The starting design is a 94-residue helical minibinder directed at a helix-turn-helix domain-containing protein from Aeromonas. Its modelled position on the target is uncertain, so no contacts can be assigned to it. Every structure and binding outcome described here is computed, and none comes from experiment.

Target sequence: MINAFEIDNNQAENIINIEEGYLTDVKAKEIKPAKLSETVSAFANSGGGDIYLGIEEDSRTGLRRWNGYADQEAANDVIHVLFNAHPFGNHLTFEFLSCENETGYVLHIIVKKLSTLLNLQKEKYL

Starting binder sequence: SKELEKKLEAIFGYAAVSAINIYRTFDNPEEVFEAFKKVHVINISNYFGISIDDMEFLFENVQETAKKYYDVPDDEIADIVDEEYEKFLKKFKQ

Modelled complex:
Amino acid sequence: MINAFEIDNNQAENIINIEEGYLTDVKAKEIKPAKLSETVSAFANSGGGDIYLGIEEDSRTGLRRWNGYADQEAANDVIHVLFNAHPFGNHLTFEFLSCENETGYVLHIIVKKLSTLLNLQKEKYL
Amino acid sequence: SKELEKKLEAIFGYAAVSAINIYRTFDNPEEVFEAFKKVHVINISNYFGISIDDMEFLFENVQETAKKYYDVPDDEIADIVDEEYEKFLKKFKQ
């Protein structure tokens, strides 16, 4: 079950303007599957982090816009393939974010650091 | 169809990056990849309505991609996977 949260305008503005870095990234919902998987893998293999799908960024100006999925079902394919991704699928949590003044649902992907679980799996196989 | 191809692209993209991670991480990557495949092929096949045989063919191509490219720089992985997807798709449609 994936929870959906309605947030207020200040919370939405904080997400739109979130500082990208080691632990945070924003992506358009049209991101190619391989690029999203590469991003999730990078966070899982480092410190974990947060990815927000549905925040567009103009590459020329850096200006961002909330442009989420039209409904929660539009994200189902992405969610299902990420849940099946190895080794990080079991370390992902998903939630939908909506805001009255913003278009569609942003998919928030919470990536837990892999290192503890991956290390246990390596010891099991070794 | 365009709908099927979109599904195949999604599956290939996530499976191939996963396979590359397996080949980078484990001393026995073929055994680990086989376990990964066994866990996920049935679930993905059922969810997307794609036959087990077609999923096995996809996963064979995913594995070959990982064997060939697991040591490339991190920032090249997605582009390589997209290129390998196009090669897979061409074979799939034959």

Each design carries one substitution in the binder and is compared with the parent sequence, meaning the best-ranked sequence up to that point.

## Design 1: p.Ala78Arg

Binder Ala78 lies in helix 4 and has no assignable contacts. The p.Ala78Arg substitution is predicted to impair binding and is not kept. The variant's placement is also uncertain, so contacts cannot explain the decline.

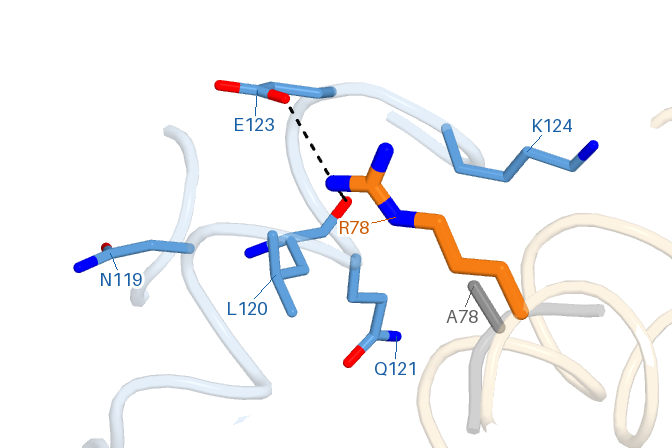
The p.Ala78Arg site with the old binder laid onto the new pose, showing the old side chain in gray, the new one in orange, and target residues including Asn119, Gln121 and Glu123 in blue. These views use one predicted model apiece and draw its polar contacts as dashes; the description keeps to bonds found in a majority of the models.

## Design 2: p.Ala10Leu

Binder Ala10, in helix 1, likewise has no defined partners. The p.Ala10Leu variant is expected to bind more strongly than the parent sequence, which it replaces. The binder now adopts a defined position, with Leu10 against target Pro33, Asp77, Val78 and Val81. The larger aliphatic side chain likely anchors helix 1 in a mostly hydrophobic patch that alanine is too short to fill.

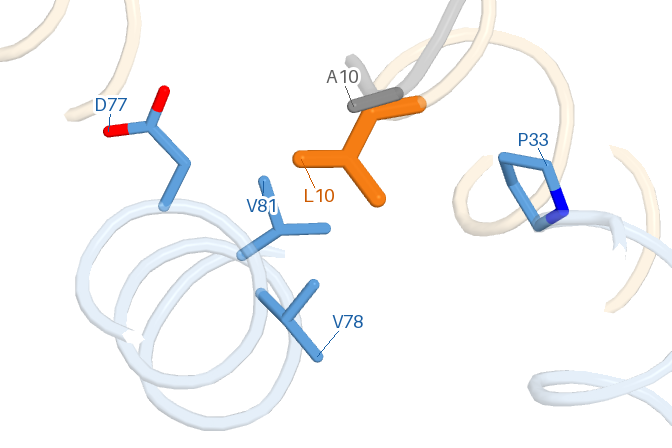
The p.Ala10Leu substitution beside target Pro33, Asp77, Val78 and Val81.

## Design 3: p.Asn21Glu

Binder Asn21, further along helix 1, forms a hydrogen bond with target Ser41. For the p.Asn21Glu variant, the predicted affinity holds steady, and the parent sequence stays. Glutamate preserves that bond, which may explain the similar result. Nearby, binder Tyr14 trades target Ala85 for Pro33, and binder Val17 gains contact with target Ala34.

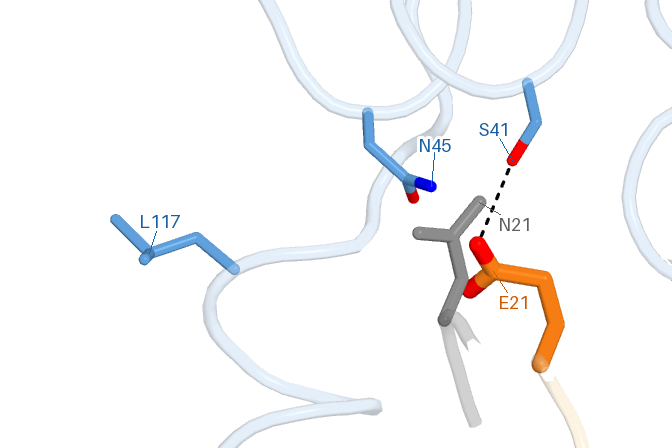
The p.Asn21Glu substitution with target Ser41, Asn45 and Leu117.

## Design 4: p.Val17Phe

Binder Val17, in helix 1, rests against target Ser37. The p.Val17Phe substitution is predicted to weaken binding, so valine is retained. The variant can no longer be placed reliably on the target. A phenyl ring may be too bulky where binder helix 1 meets this target helix.

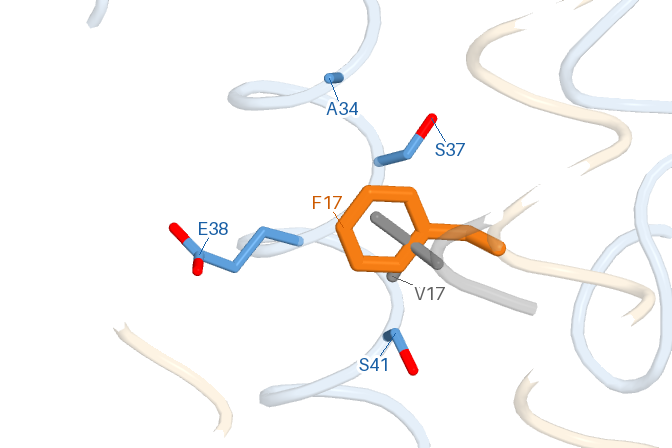
The p.Val17Phe substitution with target Ala34, Ser37, Glu38 and Ser41.

## Design 5: p.Asn43Tyr

Binder Asn43, in helix 2, only grazes target His80 and Asn84. The p.Asn43Tyr variant is expected to bind on par with the parent sequence and is not carried forward. Tyrosine hydrogen-bonds to target His80 and lies against Asn84. These closer contacts bring no evident advantage, perhaps because they merely replace interactions with water.

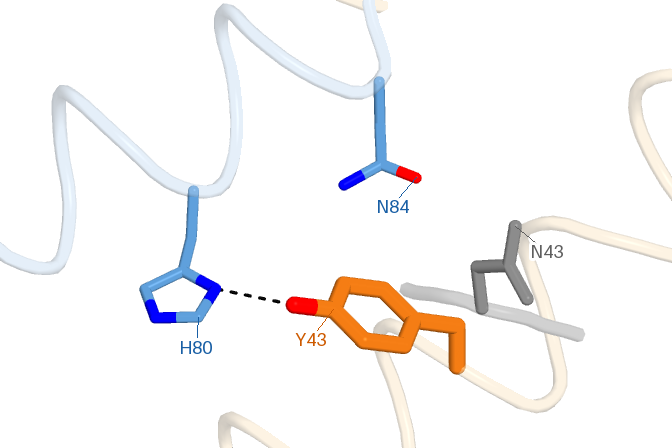
The p.Asn43Tyr substitution beside target His80 and Asn84.

## Design 6: p.Tyr14Ile

Binder Tyr14, in helix 1, contacts target Val81 and Ala85. For the p.Tyr14Ile variant, the predicted affinity improves greatly, and it becomes the parent sequence. Ile14 sits among target Pro33, Ser37, Val81 and Leu82, while binder Phe26 gains contact with target His86. The compact, β-branched side chain likely fits between the two target helices better than a long aromatic one.

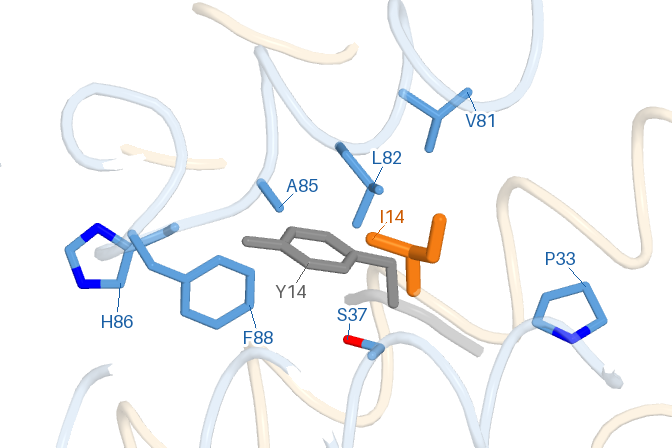
The p.Tyr14Ile substitution among target residues including Pro33, Ser37, Val81, Leu82 and Ala85.

## Design 7: p.Asn21Glu with Ile14 present

In the new parent sequence, binder Asn21 still hydrogen-bonds to target Ser41. Here p.Asn21Glu is predicted to improve binding, and it is carried forward. Glu21 bonds instead to target Asn45 and lies against Phe88. Binder Phe36 gains contact with target Ala85, while binder Ser18 and Phe26 lose theirs with target His86. Because the same substitution is neutral alongside Tyr14, Ile14 may seat the helix so that the longer glutamate can reach new partners.

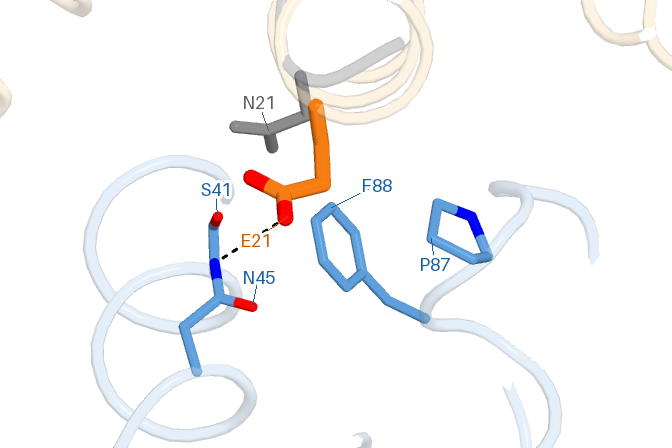
The p.Asn21Glu substitution with target Ser41, Asn45, Pro87 and Phe88.

## Design 8: p.Asp75His

Binder Asp75, in helix 4, makes only glancing contact with target Glu38. The p.Asp75His variant is expected to bind about as well as the parent sequence, which is retained. Histidine is just as marginal a partner for Glu38, suggesting that removing the negative charge matters little here. Elsewhere, binder Tyr47 gains a hydrogen bond to the backbone of target Asn76.

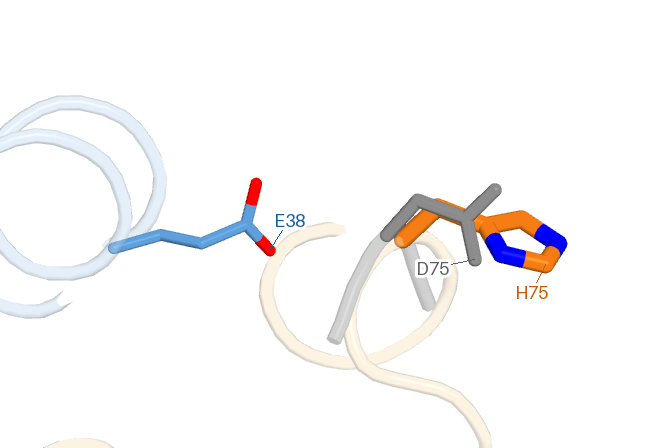
The p.Asp75His substitution near target Glu38.

## Design 9: p.Leu10Arg

Binder Leu10 occupies the patch formed by target Pro33, Asp77, Val78 and Val81. For the p.Leu10Arg variant, the predicted affinity declines sharply, and leucine stays. The binder loses its defined position. Although target Asp77 offers an opposite charge, burying a guanidinium group among proline and valines likely costs more than any pairing returns.

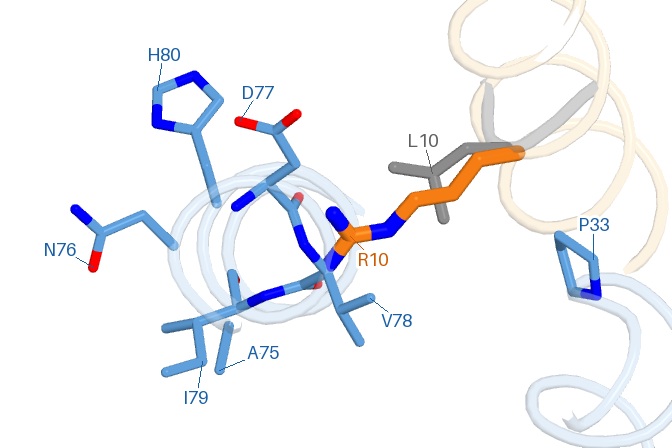
The p.Leu10Arg variant laid onto the earlier design's pose, with target residues including Pro33, Asp77, Val78 and His80.

## Design 10: p.Asp27Pro

Binder Asp27 lies in a loop and has no consistent partner on the target. The p.Asp27Pro substitution makes little difference to predicted binding and is not adopted. Proline also forms no lasting contact, and the loop appears to tolerate its restricted backbone.

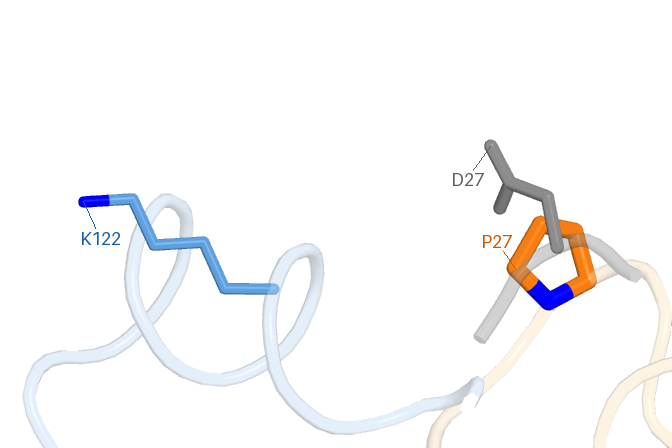
The p.Asp27Pro substitution shown with target Lys122.

## Design 11: p.Asp82Ser

Binder Asp82, in helix 4, only brushes target Lys32 and Ala34. The p.Asp82Ser variant is expected to bind far more weakly than the parent sequence and is set aside. Serine keeps the same faint contacts. The backbone of binder Ala78 loses its hydrogen bond to target Glu38, and binder Thr25 gains contact with target Leu117. Lost electrostatic attraction to target Lys32 may contribute, but the contacts do not fully explain so large a decline.

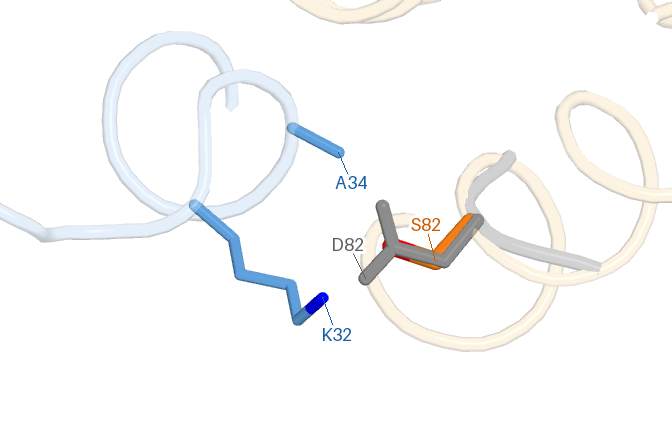
The p.Asp82Ser substitution near target Lys32 and Ala34.

## Design 12: p.Tyr47Asn

Binder Tyr47, in helix 2, hydrogen-bonds to target Asp77 and lies across both Asp77 and His80. For the p.Tyr47Asn variant, the computed affinity declines, so tyrosine is kept. Asparagine touches and hydrogen-bonds to target His80 but no longer engages Asp77. It is probably too short to span both residues.

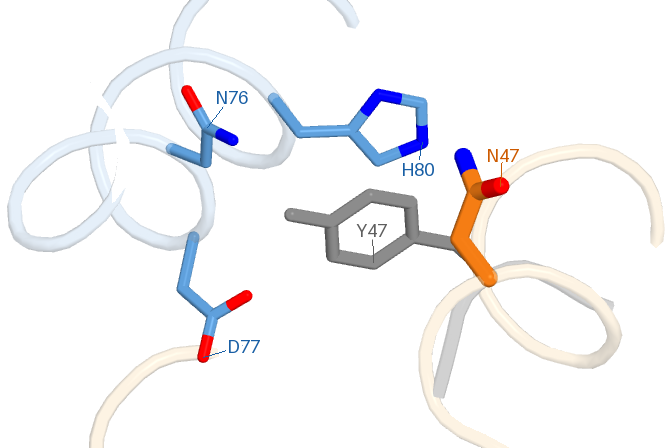
The p.Tyr47Asn substitution with target Asn76, Asp77 and His80.

## Design 13: p.Ile14Leu

In the current parent sequence, binder Ile14 contacts target Ser37, Val81 and Leu82. The p.Ile14Leu substitution is predicted to impair binding severely and is not kept. Leucine retains these partners and adds target Pro33 and a backbone hydrogen bond to Ser37, while binder Ile44 gains contact with target Asn84. The contacts therefore do not account for the loss. Since isoleucine outranks both its isomer and tyrosine, the site may select for shape as well as hydrophobicity.

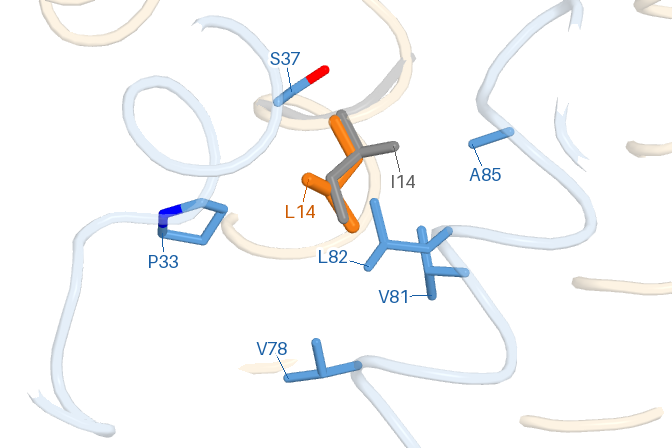
The p.Ile14Leu substitution among target residues including Pro33, Ser37, Val81 and Leu82.

## Design 14: p.Phe48His

Binder Phe48, in helix 2, presses against target Asp77 and Val81. The p.Phe48His variant is expected to bind much more weakly than the parent sequence, which stays. Histidine keeps both contacts and hydrogen-bonds to target His80. Binder Lys7 also gains a salt bridge with target Asp77, and binder Ile14 reaches target His86. However, binder Tyr47 loses its bond and packing with target Asp77, and binder Asn43 its bond to target Asn84. A polar ring likely suits the target valine poorly and unsettles neighboring contacts.

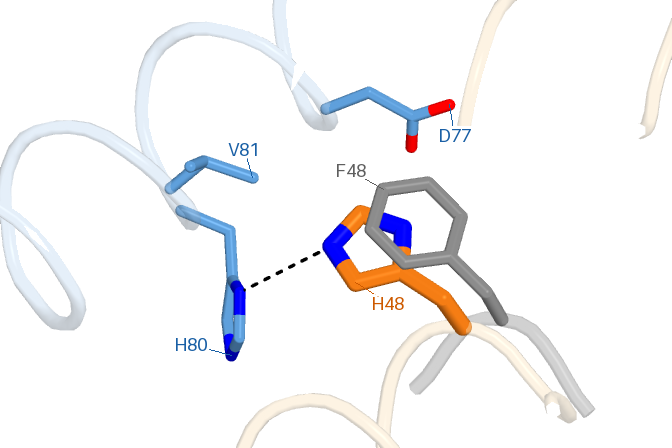
The p.Phe48His substitution with target Asp77, His80 and Val81.

## Design 15: p.Tyr47Arg

Binder Tyr47 spans target Asp77 and His80, hydrogen-bonding to the former. For the p.Tyr47Arg variant, the predicted affinity falls steeply, and tyrosine is again retained. Arginine forms a salt bridge with target Asp77 and contacts His80, which binder Phe48 now also touches. Like asparagine, however, it does not pack against Asp77. An ion pair apparently cannot replace the broad, rigid surface of the ring.

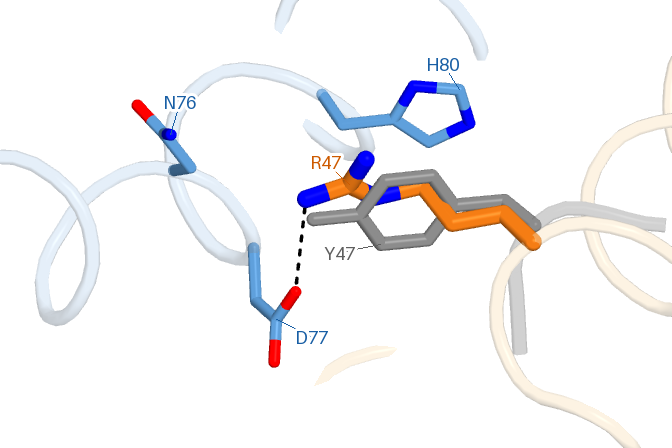
The p.Tyr47Arg substitution with target Asn76, Asp77 and His80.

## Design 16: p.His40Ile

Binder His40, in helix 2, rests on target Asn84 and hydrogen-bonds to its backbone. The p.His40Ile substitution leaves predicted binding about the same and is not adopted. Isoleucine gives up the bond but contacts both target Asn84 and Ala85, so added nonpolar packing may offset the loss. Binder Ile14 gains contact with target His86, while binder Ala78 loses its packing against target Glu38.

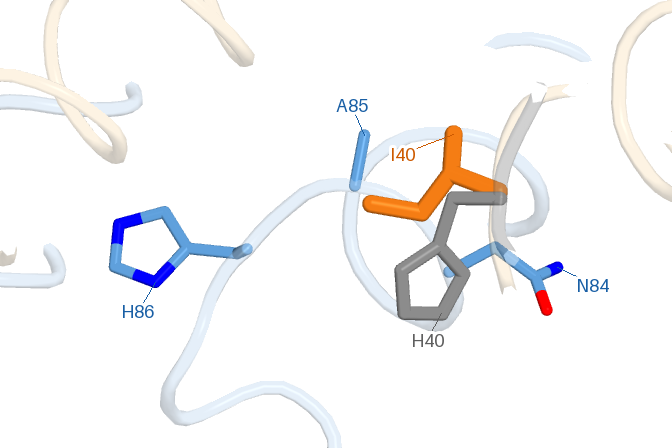
The p.His40Ile substitution beside target Asn84, Ala85 and His86.

## Design 17: p.His40Gln

The parent sequence still has binder His40 lying against target Asn84 and bonded to its backbone. The p.His40Gln variant is expected to show stronger binding, and it is carried forward. Glutamine keeps the backbone bond and packs against target Ala85, possibly combining the advantages of histidine and isoleucine. Other shifts may also matter. Binder Glu21 exchanges its bond to target Asn45 for a bond and packing with Gln121, binder Ile14 trades target Ser37 for His86, and binder Asn43 loses its bond to target Asn84.

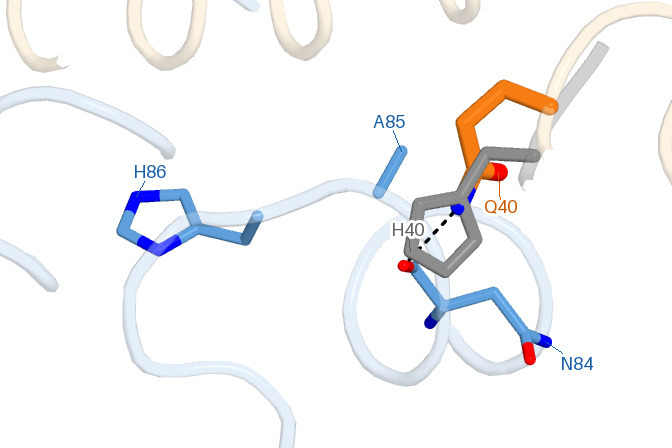
The p.His40Gln substitution beside target Asn84, Ala85 and His86.

## The final design and the target's preferences

Design 17 ranks best overall, combining p.Ala10Leu, p.Tyr14Ile, p.Asn21Glu and p.His40Gln. It is predicted to bind far better than the starting design, and its interface is modelled with confidence.

Final binder sequence: SKELEKKLELIFGIAAVSAIEIYRTFDNPEEVFEAFKKVQVINISNYFGISIDDMEFLFENVQETAKKYYDVPDDEIADIVDEEYEKFLKKFKQ

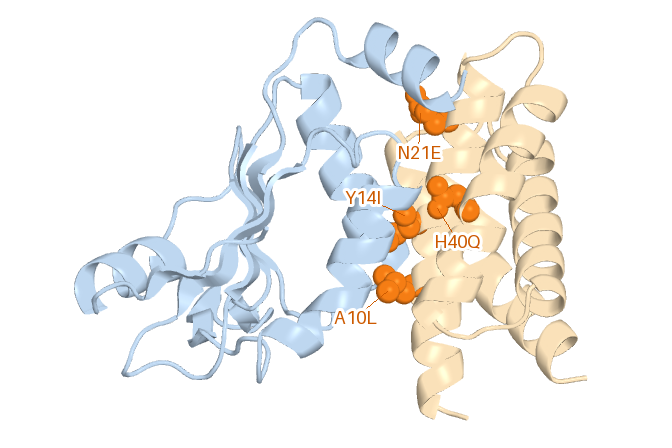
The whole final complex, with the target in pale blue, the binder in pale orange, and side chains that differ from the start as orange spheres.

The predictions favor a binder that covers the surface around target Val81 with well-fitted hydrophobic side chains: leucine at binder position 10, isoleucine at 14 and phenylalanine at 48. Beside them, they favor a compact valine at 17, against target Ser37, and a tyrosine at 47 that spans target Asp77 and His80.

Around this core, flexible polar side chains that both pack and hydrogen-bond are preferred. These are glutamine at binder position 40, facing target Asn84 and Ala85, and glutamate at 21 once Ile14 is present. Helix 4 fares better with Ala78 and Asp82 retained, near the target stretch from Lys32 to Glu38. The final model also pairs binder Glu9 with target Lys32 and gathers binder Ser18, Ile22, Phe26, Val32 and Phe36 around target Tyr125, although no substitution tests these positions.

The replacements tried at binder positions 27, 43 and 75 offer no predicted gain. The predictions disfavor alanine or arginine at 10, tyrosine or leucine at 14, a bulky ring at 17, asparagine or arginine at 47, histidine at 48, arginine at 78 and serine at 82. On this target, they favor preserving close nonpolar fit over trading it for a new hydrogen bond or salt bridge.